# Side-chain choices for a minibinder against a Mesorhizobium DUF982 protein

This site on the DUF982 domain-containing protein from Mesorhizobium mixes leucine, isoleucine and phenylalanine with glutamine, glutamate and serine, across helices and an adjoining loop. A binder has to shield the nonpolar groups from water while leaving the polar ones solvated or hydrogen bonded. The binder here is a helical protein of 88 residues. All structures and binding effects described below are computed, and none has been measured.

Target sequence: MPMRHPADIAIYPNDLEMLQRVFIRHCTANQCSMASTMAHDTASELISLFQAGIEDEAELDLILSRRSQPFRKAG

Starting binder sequence: MSEKERLEKLLLENKAMLFLMKIVAKQIGKMSIEGLKALIEFLKEQMEKAEKLKDFDREAFEEAFNGFKRLKEAHEKELKEKEKEANQ

Predicted complex (target, then binder):
């Protein structure tokens, strides 16, 4: 049998509620509309991270916040 | 919070959940039948909430719903094939 992706895991309603919180916080912080390419990429990335085993809400928040901070973003 | 602001927040939350569920249905390659049943029921609950909102996106709900149903049917077919192999 061909080997399946190791990230094929179950997502339950509680997981979706957590992912919803992270998704909305990220889109709100970046003033990102649901119709934007950024929203699509964020949602797809969240699901991919969860499939990879990153299931902690705070860790997901951190990962997304670091990606919205480009290397040369200065205060 | 005004009633208008509360309804706009609920609409945003509903749209975000539907969008996530659509991505889940598209990206998840395998899930237990019991897990798929739970997500189908959860999606149905989200649809009922959304139907009370003025800007309900029926196409997004139907796309997600049909995606989960196809996954469930495919897994049920696989289980039947595995049962036949085990009985040989």
């Amino acid at each position: 049998m061909p080997m399946r992706h190791p990230a094929d895991i179950a997502i339950y309603p509680n997981d979706l509620e957590m992912l919803q919180r992270v998704f909305i916080r990220h889109c709100t912080a970046n003033q990102c509309s649901m119709a934007s390419t950024m929203a699509h990429d964020t949602a797809s990335e969240l699901i991919s991270l969860f499939q990879a085993g990153i299931e902690d809400e705070a860790e997901l928040d951190l990962i997304l916040s670091r990606r919205s901070q480009p290397f040369r973003k200065a205060g | 919070m005004s009633e208008k602001e509360r309804l706009e927040k609920l609409l945003l939350e509903n749209k975000a959940m539907l969008f996530l569920m659509k991505i889940v249905a598209k990206q998840i390659g395998k899930m237990s039948i019991e897990g798929l049943k739970a997500l189908i029921e959860f999606l149905k609950e989200q649809m009922e909430k959304a139907e009370k909102l003025k800007d309900f996106d029926r196409e997004a709900f139907e796309e997600a719903f049909n995606g989960f149903k196809r996954l469930k049917e495919a897994h049920e077919k696989e289980l039947k094939e595995k049962e036949k192999e085990a009985n040989q």

Each mutant is built on the best design so far and compared with it. Target residues are always labelled as such, and all others belong to the binder.

## The middle of helix 1

Met17→Trp makes the binder far less likely to bind, by the model. Methionine lies against target Leu16, Glu17 and Gln20, whereas the mutant has no reliably predicted binding mode. The rigid indole may not fit where a flexible chain does, though there are no new contacts to confirm this.

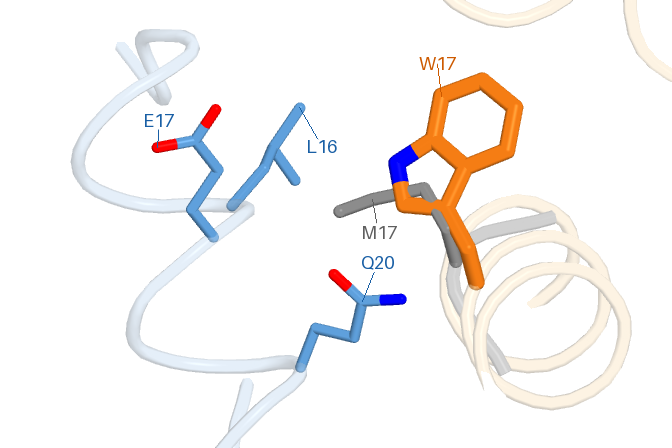
Met17→Trp beside target Leu16, Glu17 and Gln20, with the old side chain in gray, the new one in orange and target residues in blue. Each close-up shows one of several predicted models, with close polar atoms joined by dashes; the text goes by what most predictions agree on, which may be fewer bonds.

Ala16→Arg brings a large predicted loss. The alanine methyl rests on target Phe23 and Ile24, and with arginine the model cannot place the binder with confidence. A long, charged side chain probably finds neither room nor solvation on this nonpolar patch.

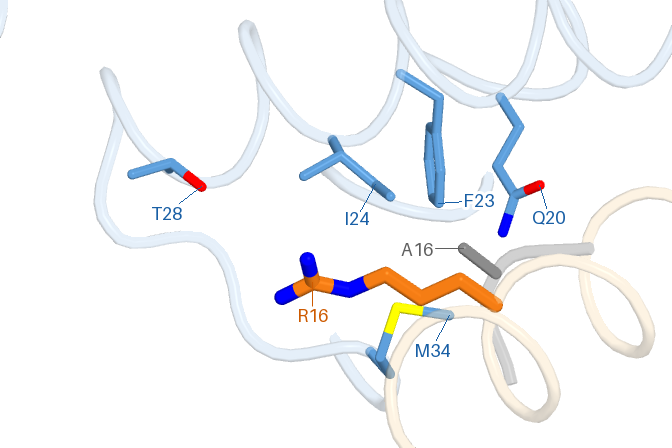
Ala16→Arg with target Gln20, Phe23, Ile24, Thr28 and Met34.

## Helix 2 and the target loop

Gly35→Gln is computed to be favorable and is carried forward. Glycine only grazes target Tyr12, while glutamine lies against both Ala10 and Tyr12 of the target. Elsewhere, Ile28 gains target Ile47, and Leu39 loses target Ile11 and Tyr12. The benefit plausibly comes from a side chain that reaches the loop and whose amide suits a partly exposed edge.

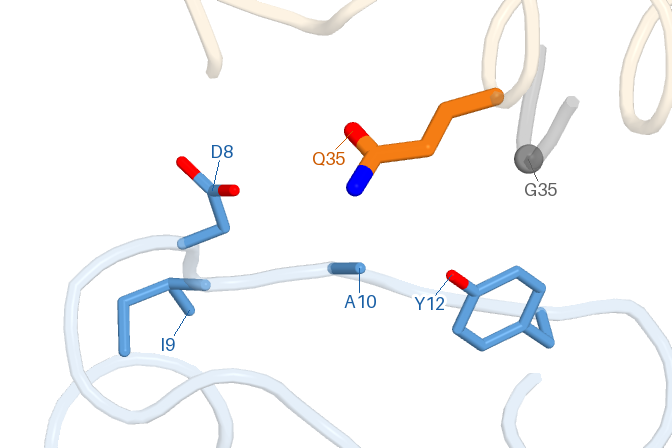
Gly35→Gln with target Asp8, Ile9, Ala10 and Tyr12.

## Along helix 1 and its flanks

Lys26→Gln leaves predicted binding about the same and is not kept. Neither side chain holds a steady contact with the target, so the charge seems to matter little here. Leu39 regains target Tyr12 without evident benefit.

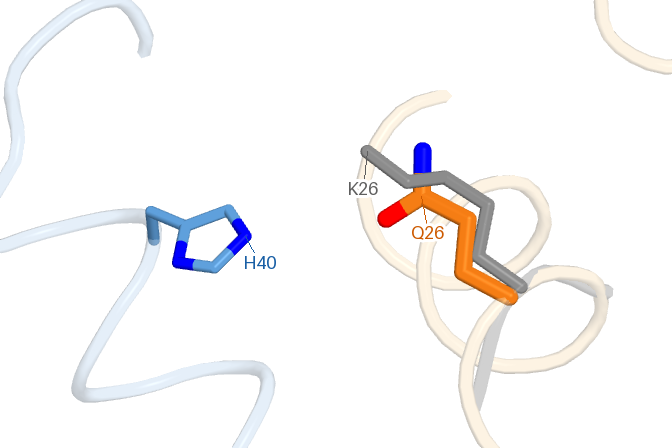
Lys26→Gln with target His40.

With Met21→Tyr, binding is far less likely, by the model. Methionine touches target Leu16, and the tyrosine mutant yields no trustworthy complex. One reading is that this spot suits a pliable nonpolar chain better than a stiff ring tipped with a hydroxyl.

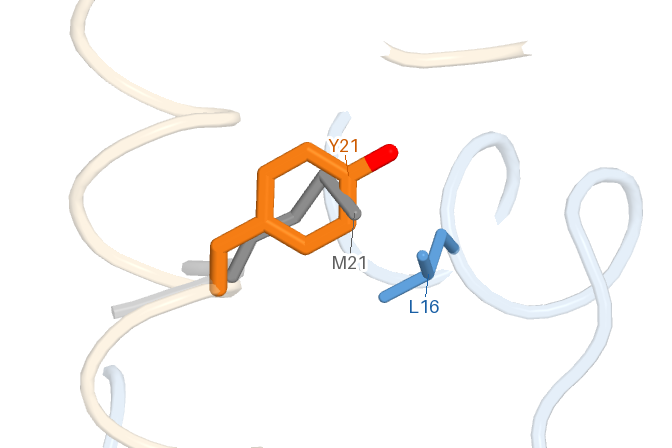
Met21→Tyr with target Leu16.

Met1→Pro/Phe19→Val gives a large predicted gain and becomes the best design so far. Position 1 has no lasting target contact with either residue. Phe19 touches target Phe23, Ala39, His40 and Ala43, of which valine keeps only Phe23 and His40, and Met17 also loses target Glu17. The smaller side chain may let helix 1 seat more comfortably, but neither mutation is tested alone, so the credit belongs to the pair.

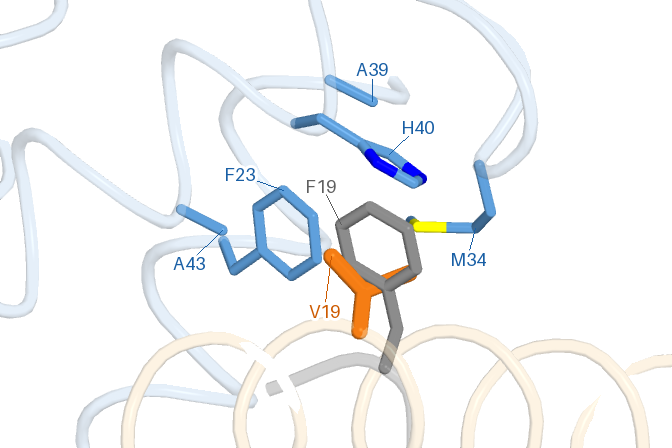
Phe19→Val with target Phe23, Met34, Ala39, His40 and Ala43.

Leu20→Trp is computed to be unfavorable. Leucine sits among target Leu19, Gln20, Phe23 and Ala43. Tryptophan keeps these, reaches target Leu46 and Ile47, and hydrogen bonds to target Gln20. Gln27 also gains a hydrogen bond to target Gln51, and Leu39 meets target Pro13. However, Lys15, Ala16 and Val19 lose target Met34, Ile24 and Phe23, respectively, which suggests that the bulky ring makes its contacts at its neighbors' expense.

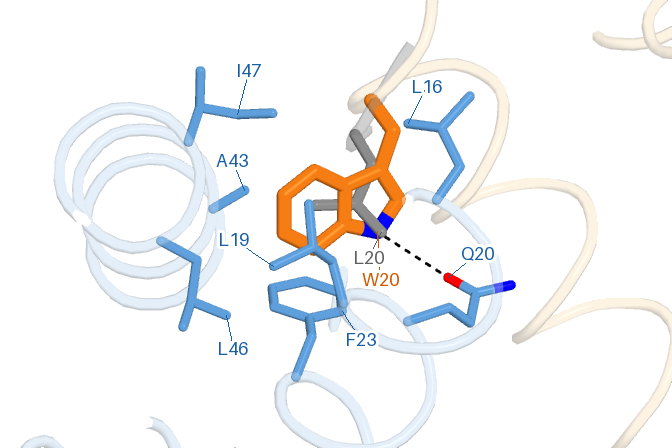
Leu20→Trp with target Leu16, Leu19, Gln20, Phe23, Ala43, Leu46 and Ile47.

For Leu12→Met, the predicted loss is large. Leucine touches target Met34; methionine keeps that contact and adds target Ile24, while Leu20 gains target Ile47. These contacts do not explain the loss.

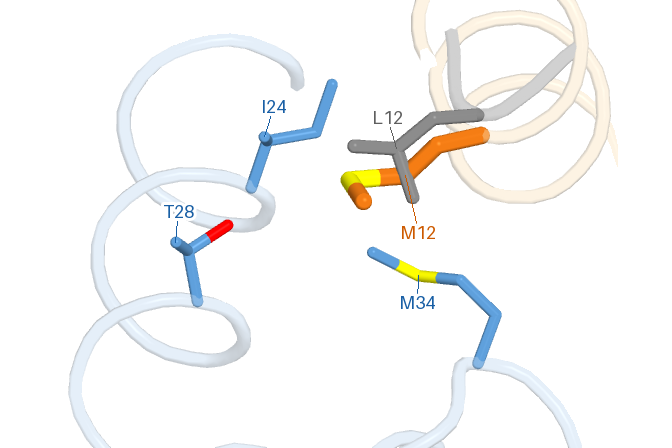
Leu12→Met with target Ile24, Thr28 and Met34.

Met17→Thr/Ala38→Val makes no appreciable difference to the prediction and is set aside. Threonine replaces methionine's packing against target Leu16 and Gln20 with a hydrogen bond to that glutamine, and position 38 touches target Pro13 either way. New hydrogen bonds link Gln27 to target Gln51 and Ser32 to the backbone of target Asp8. Meanwhile, Leu20 loses target Leu19 and Ala43, and Met21 loses target Leu16. Polar gains may be offsetting nonpolar losses.

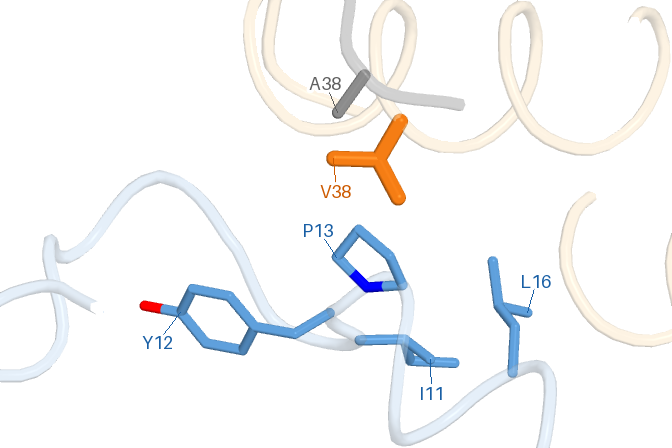
Ala38→Val with target Ile11, Tyr12, Pro13 and Leu16.

The Asn14→Leu mutant is more likely to bind, by the model, and becomes the best design so far. Neither residue makes a steady target contact, so the effect is presumably indirect: leucine favors a helix more than asparagine does and may steady the binder's fold. Leu20, Val24 and Leu39 gain target Ile47, Ile11 and Pro13, respectively. Gln27 gives up target Ser44, hydrogen bond included, and Ile28 loses target Ile11.

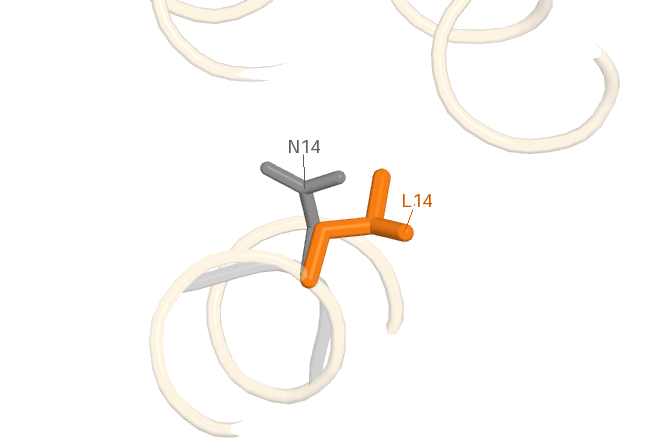
Close-up of Asn14→Leu on the binder.

Lys30→Thr is computed to be neutral, and lysine stays. Lysine only brushes target Asp8, and threonine has no persistent partner. Any attraction between the two charges appears to contribute little.

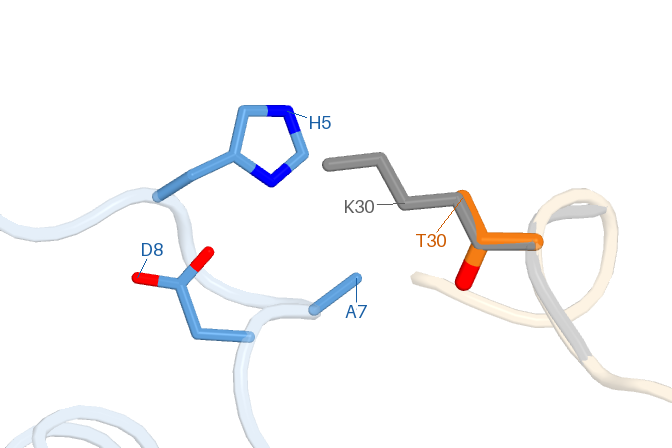
Lys30→Thr with target His5, Ala7 and Asp8.

Predicted binding holds level with Glu13→Lys, which is not adopted. Both residues lie against target Gln20 and Ile24 and make a backbone hydrogen bond with that glutamine. The charge reversal is probably tolerated because these contacts use the main chain and the aliphatic stem that both residues share.

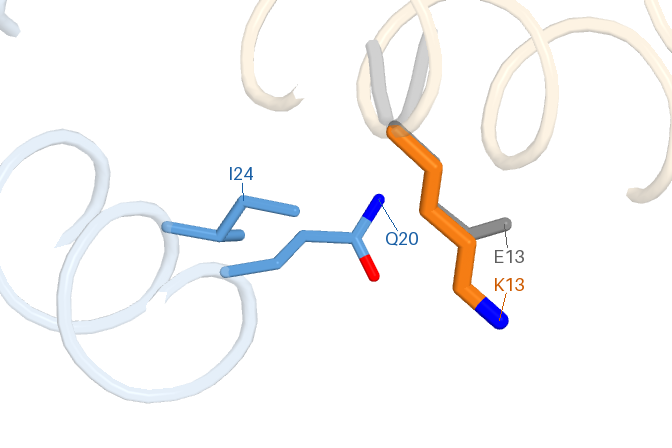
Glu13→Lys with target Gln20 and Ile24.

## Around target Pro13 and the helix it begins

Phe42→Ala produces neither a predicted gain nor a loss, and phenylalanine is retained. The ring covers target Pro13, Leu16 and Glu17, while alanine reaches only the proline. The extra coverage seems to add little.

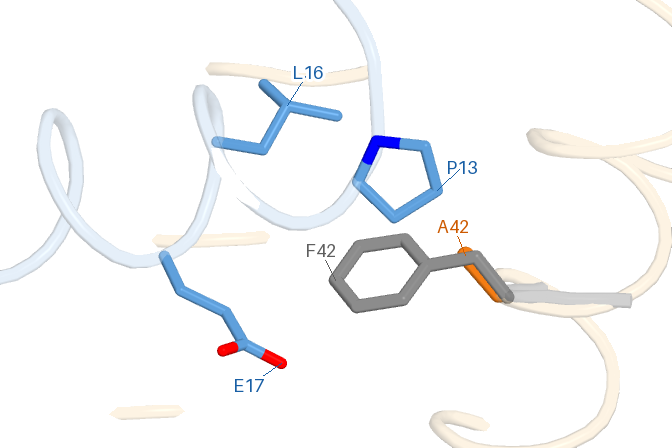
Phe42→Ala with target Pro13, Leu16 and Glu17.

The Glu13→Gln/Ala38→Ile mutant is about as likely to bind as the best design so far, by the model, and is not kept. Glutamine preserves the backbone hydrogen bond with target Gln20 and the packing against target Gln20 and Ile24. Isoleucine touches target Tyr12 and Pro13 just as alanine does, so its added bulk finds no new partner. Val24 loses target Ile11.

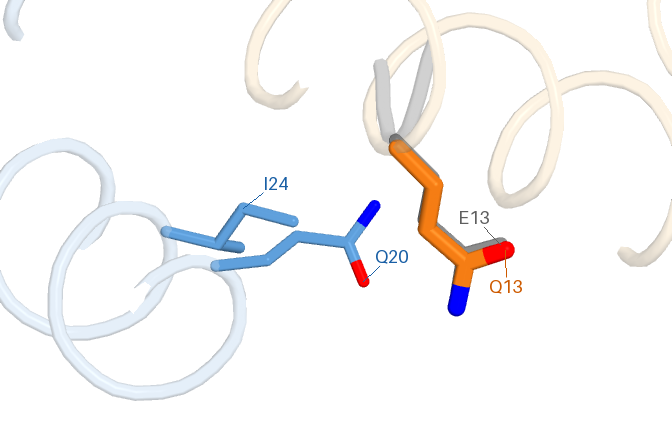
Glu13→Gln with target Gln20 and Ile24.

Leu39→Ile/Phe42→His leaves the prediction essentially unchanged, and neither mutation is carried forward. Leucine rests on target Pro13, whereas isoleucine only skims target Ile11 and Pro13. Histidine keeps target Pro13 but lets go of target Leu16 and Glu17. As with alanine at position 42, lighter packing here appears affordable.

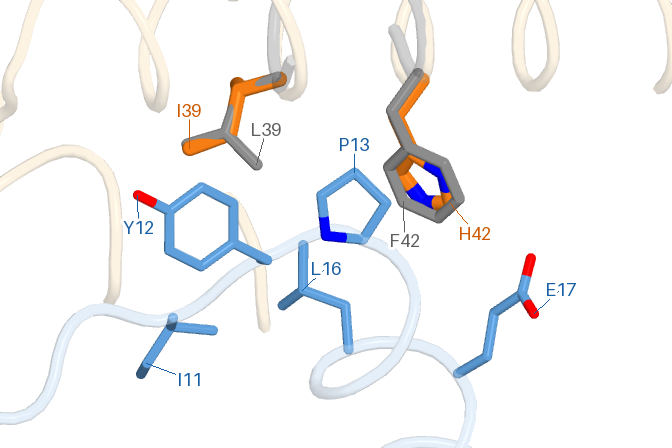
Leu39→Ile/Phe42→His with target Ile11, Tyr12, Pro13, Leu16 and Glu17.

Gln27→Arg/Phe42→Tyr comes out neutral in the model and is set aside. Position 27 trades a hydrogen bond to target Gln51 for a salt bridge with target Asp8. Tyrosine keeps the phenylalanine contacts and adds a hydrogen bond to target Glu17. These polar pairings may do little more than repay the cost of displacing water.

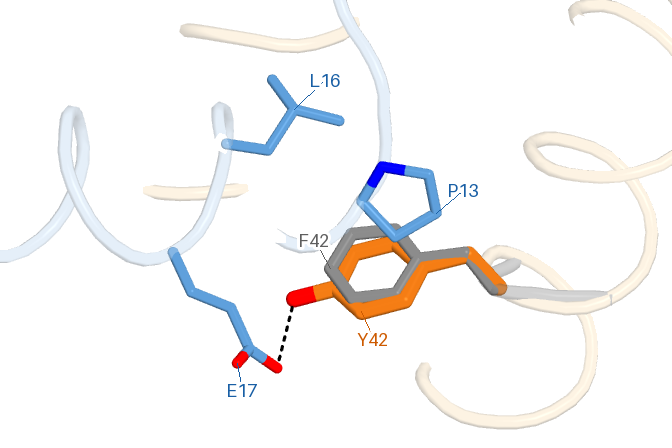
Phe42→Tyr with target Pro13, Leu16 and Glu17.

Met17→Tyr has little computed effect, so methionine stays. Tyrosine keeps target Leu16 and Gln20 and adds target Glu17, while Glu13 loses target Ile24 and Phe42 loses target Glu17. An aromatic ring can therefore be accommodated here. The loss with tryptophan may reflect its larger fused ring, or the starting design in which it is tested.

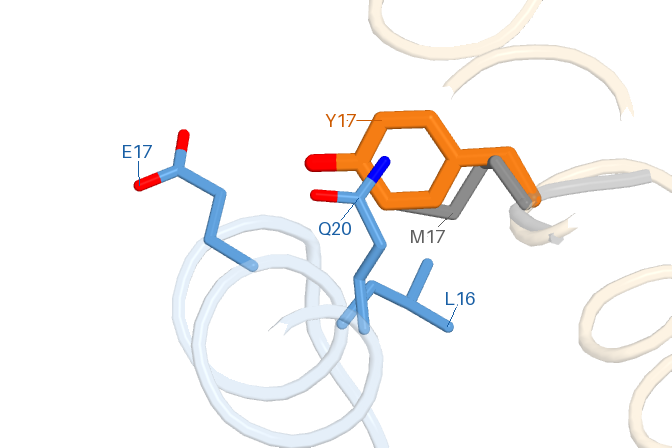
Met17→Tyr with target Leu16, Glu17 and Gln20.

With Gln35→Arg, predicted binding stays about the same, and glutamine is retained. Both side chains lie against target Tyr12 and hydrogen bond to the backbone of target Ile11. Arginine adds packing against target Ala10 and Ile11, but Val24 loses target Ile11 and Ala38 loses target Tyr12. Either long hydrogen-bond donor seems able to serve.

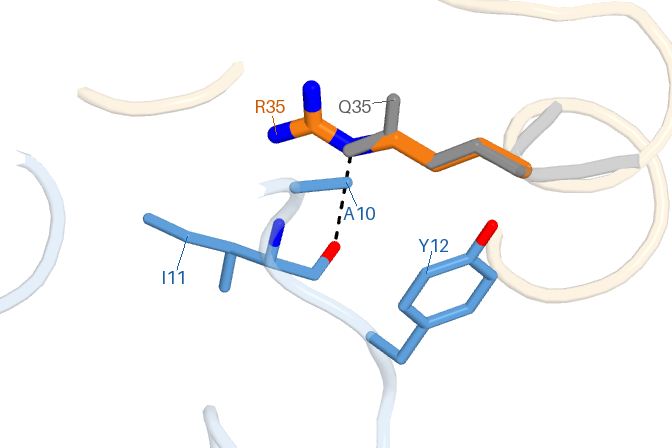
Gln35→Arg with target Ala10, Ile11 and Tyr12.

## The whole interface

The best design overall carries Met1→Pro/Asn14→Leu/Phe19→Val/Gly35→Gln. By the model, it is far more likely to bind than the starting design, and its interface is predicted with confidence.

Final binder sequence: PSEKERLEKLLLELKAMLVLMKIVAKQIGKMSIEQLKALIEFLKEQMEKAEKLKDFDREAFEEAFNGFKRLKEAHEKELKEKEKEANQ

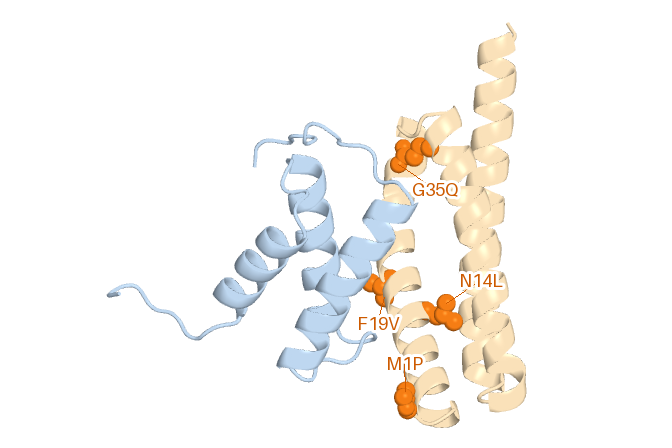
The final complex, with the target in pale blue, the binder in pale orange and the side chains that differ from the start as orange spheres.

The predictions favor a helix 1 face of small and medium nonpolar side chains: Ala16 against target Phe23 and Ile24, Leu20 among target Leu19, Phe23, Ala43 and Ile47, Met21 on target Leu16, and Leu12 on target Met34. Ile23 and Val24 extend this face over target Ile47, although neither is varied. Valine is favored at position 19, with the caveat that it comes together with Pro1. Away from the contact surface the model prefers leucine to asparagine at position 14, and at position 35 it favors glutamine or arginine reaching the backbone of the target loop.

The mutations to avoid, by the model, are arginine at 16, tryptophan at 17 or 20, tyrosine at 21 and methionine at 12. Position 17 otherwise has some latitude, and positions 13, 26, 27, 30, 38, 39 and 42 accept the substitutions tried without a predicted gain. On this target, the predictions favor side chains that fit the central nonpolar patch without crowding it, and extra contacts alone are a poor guide to improvement.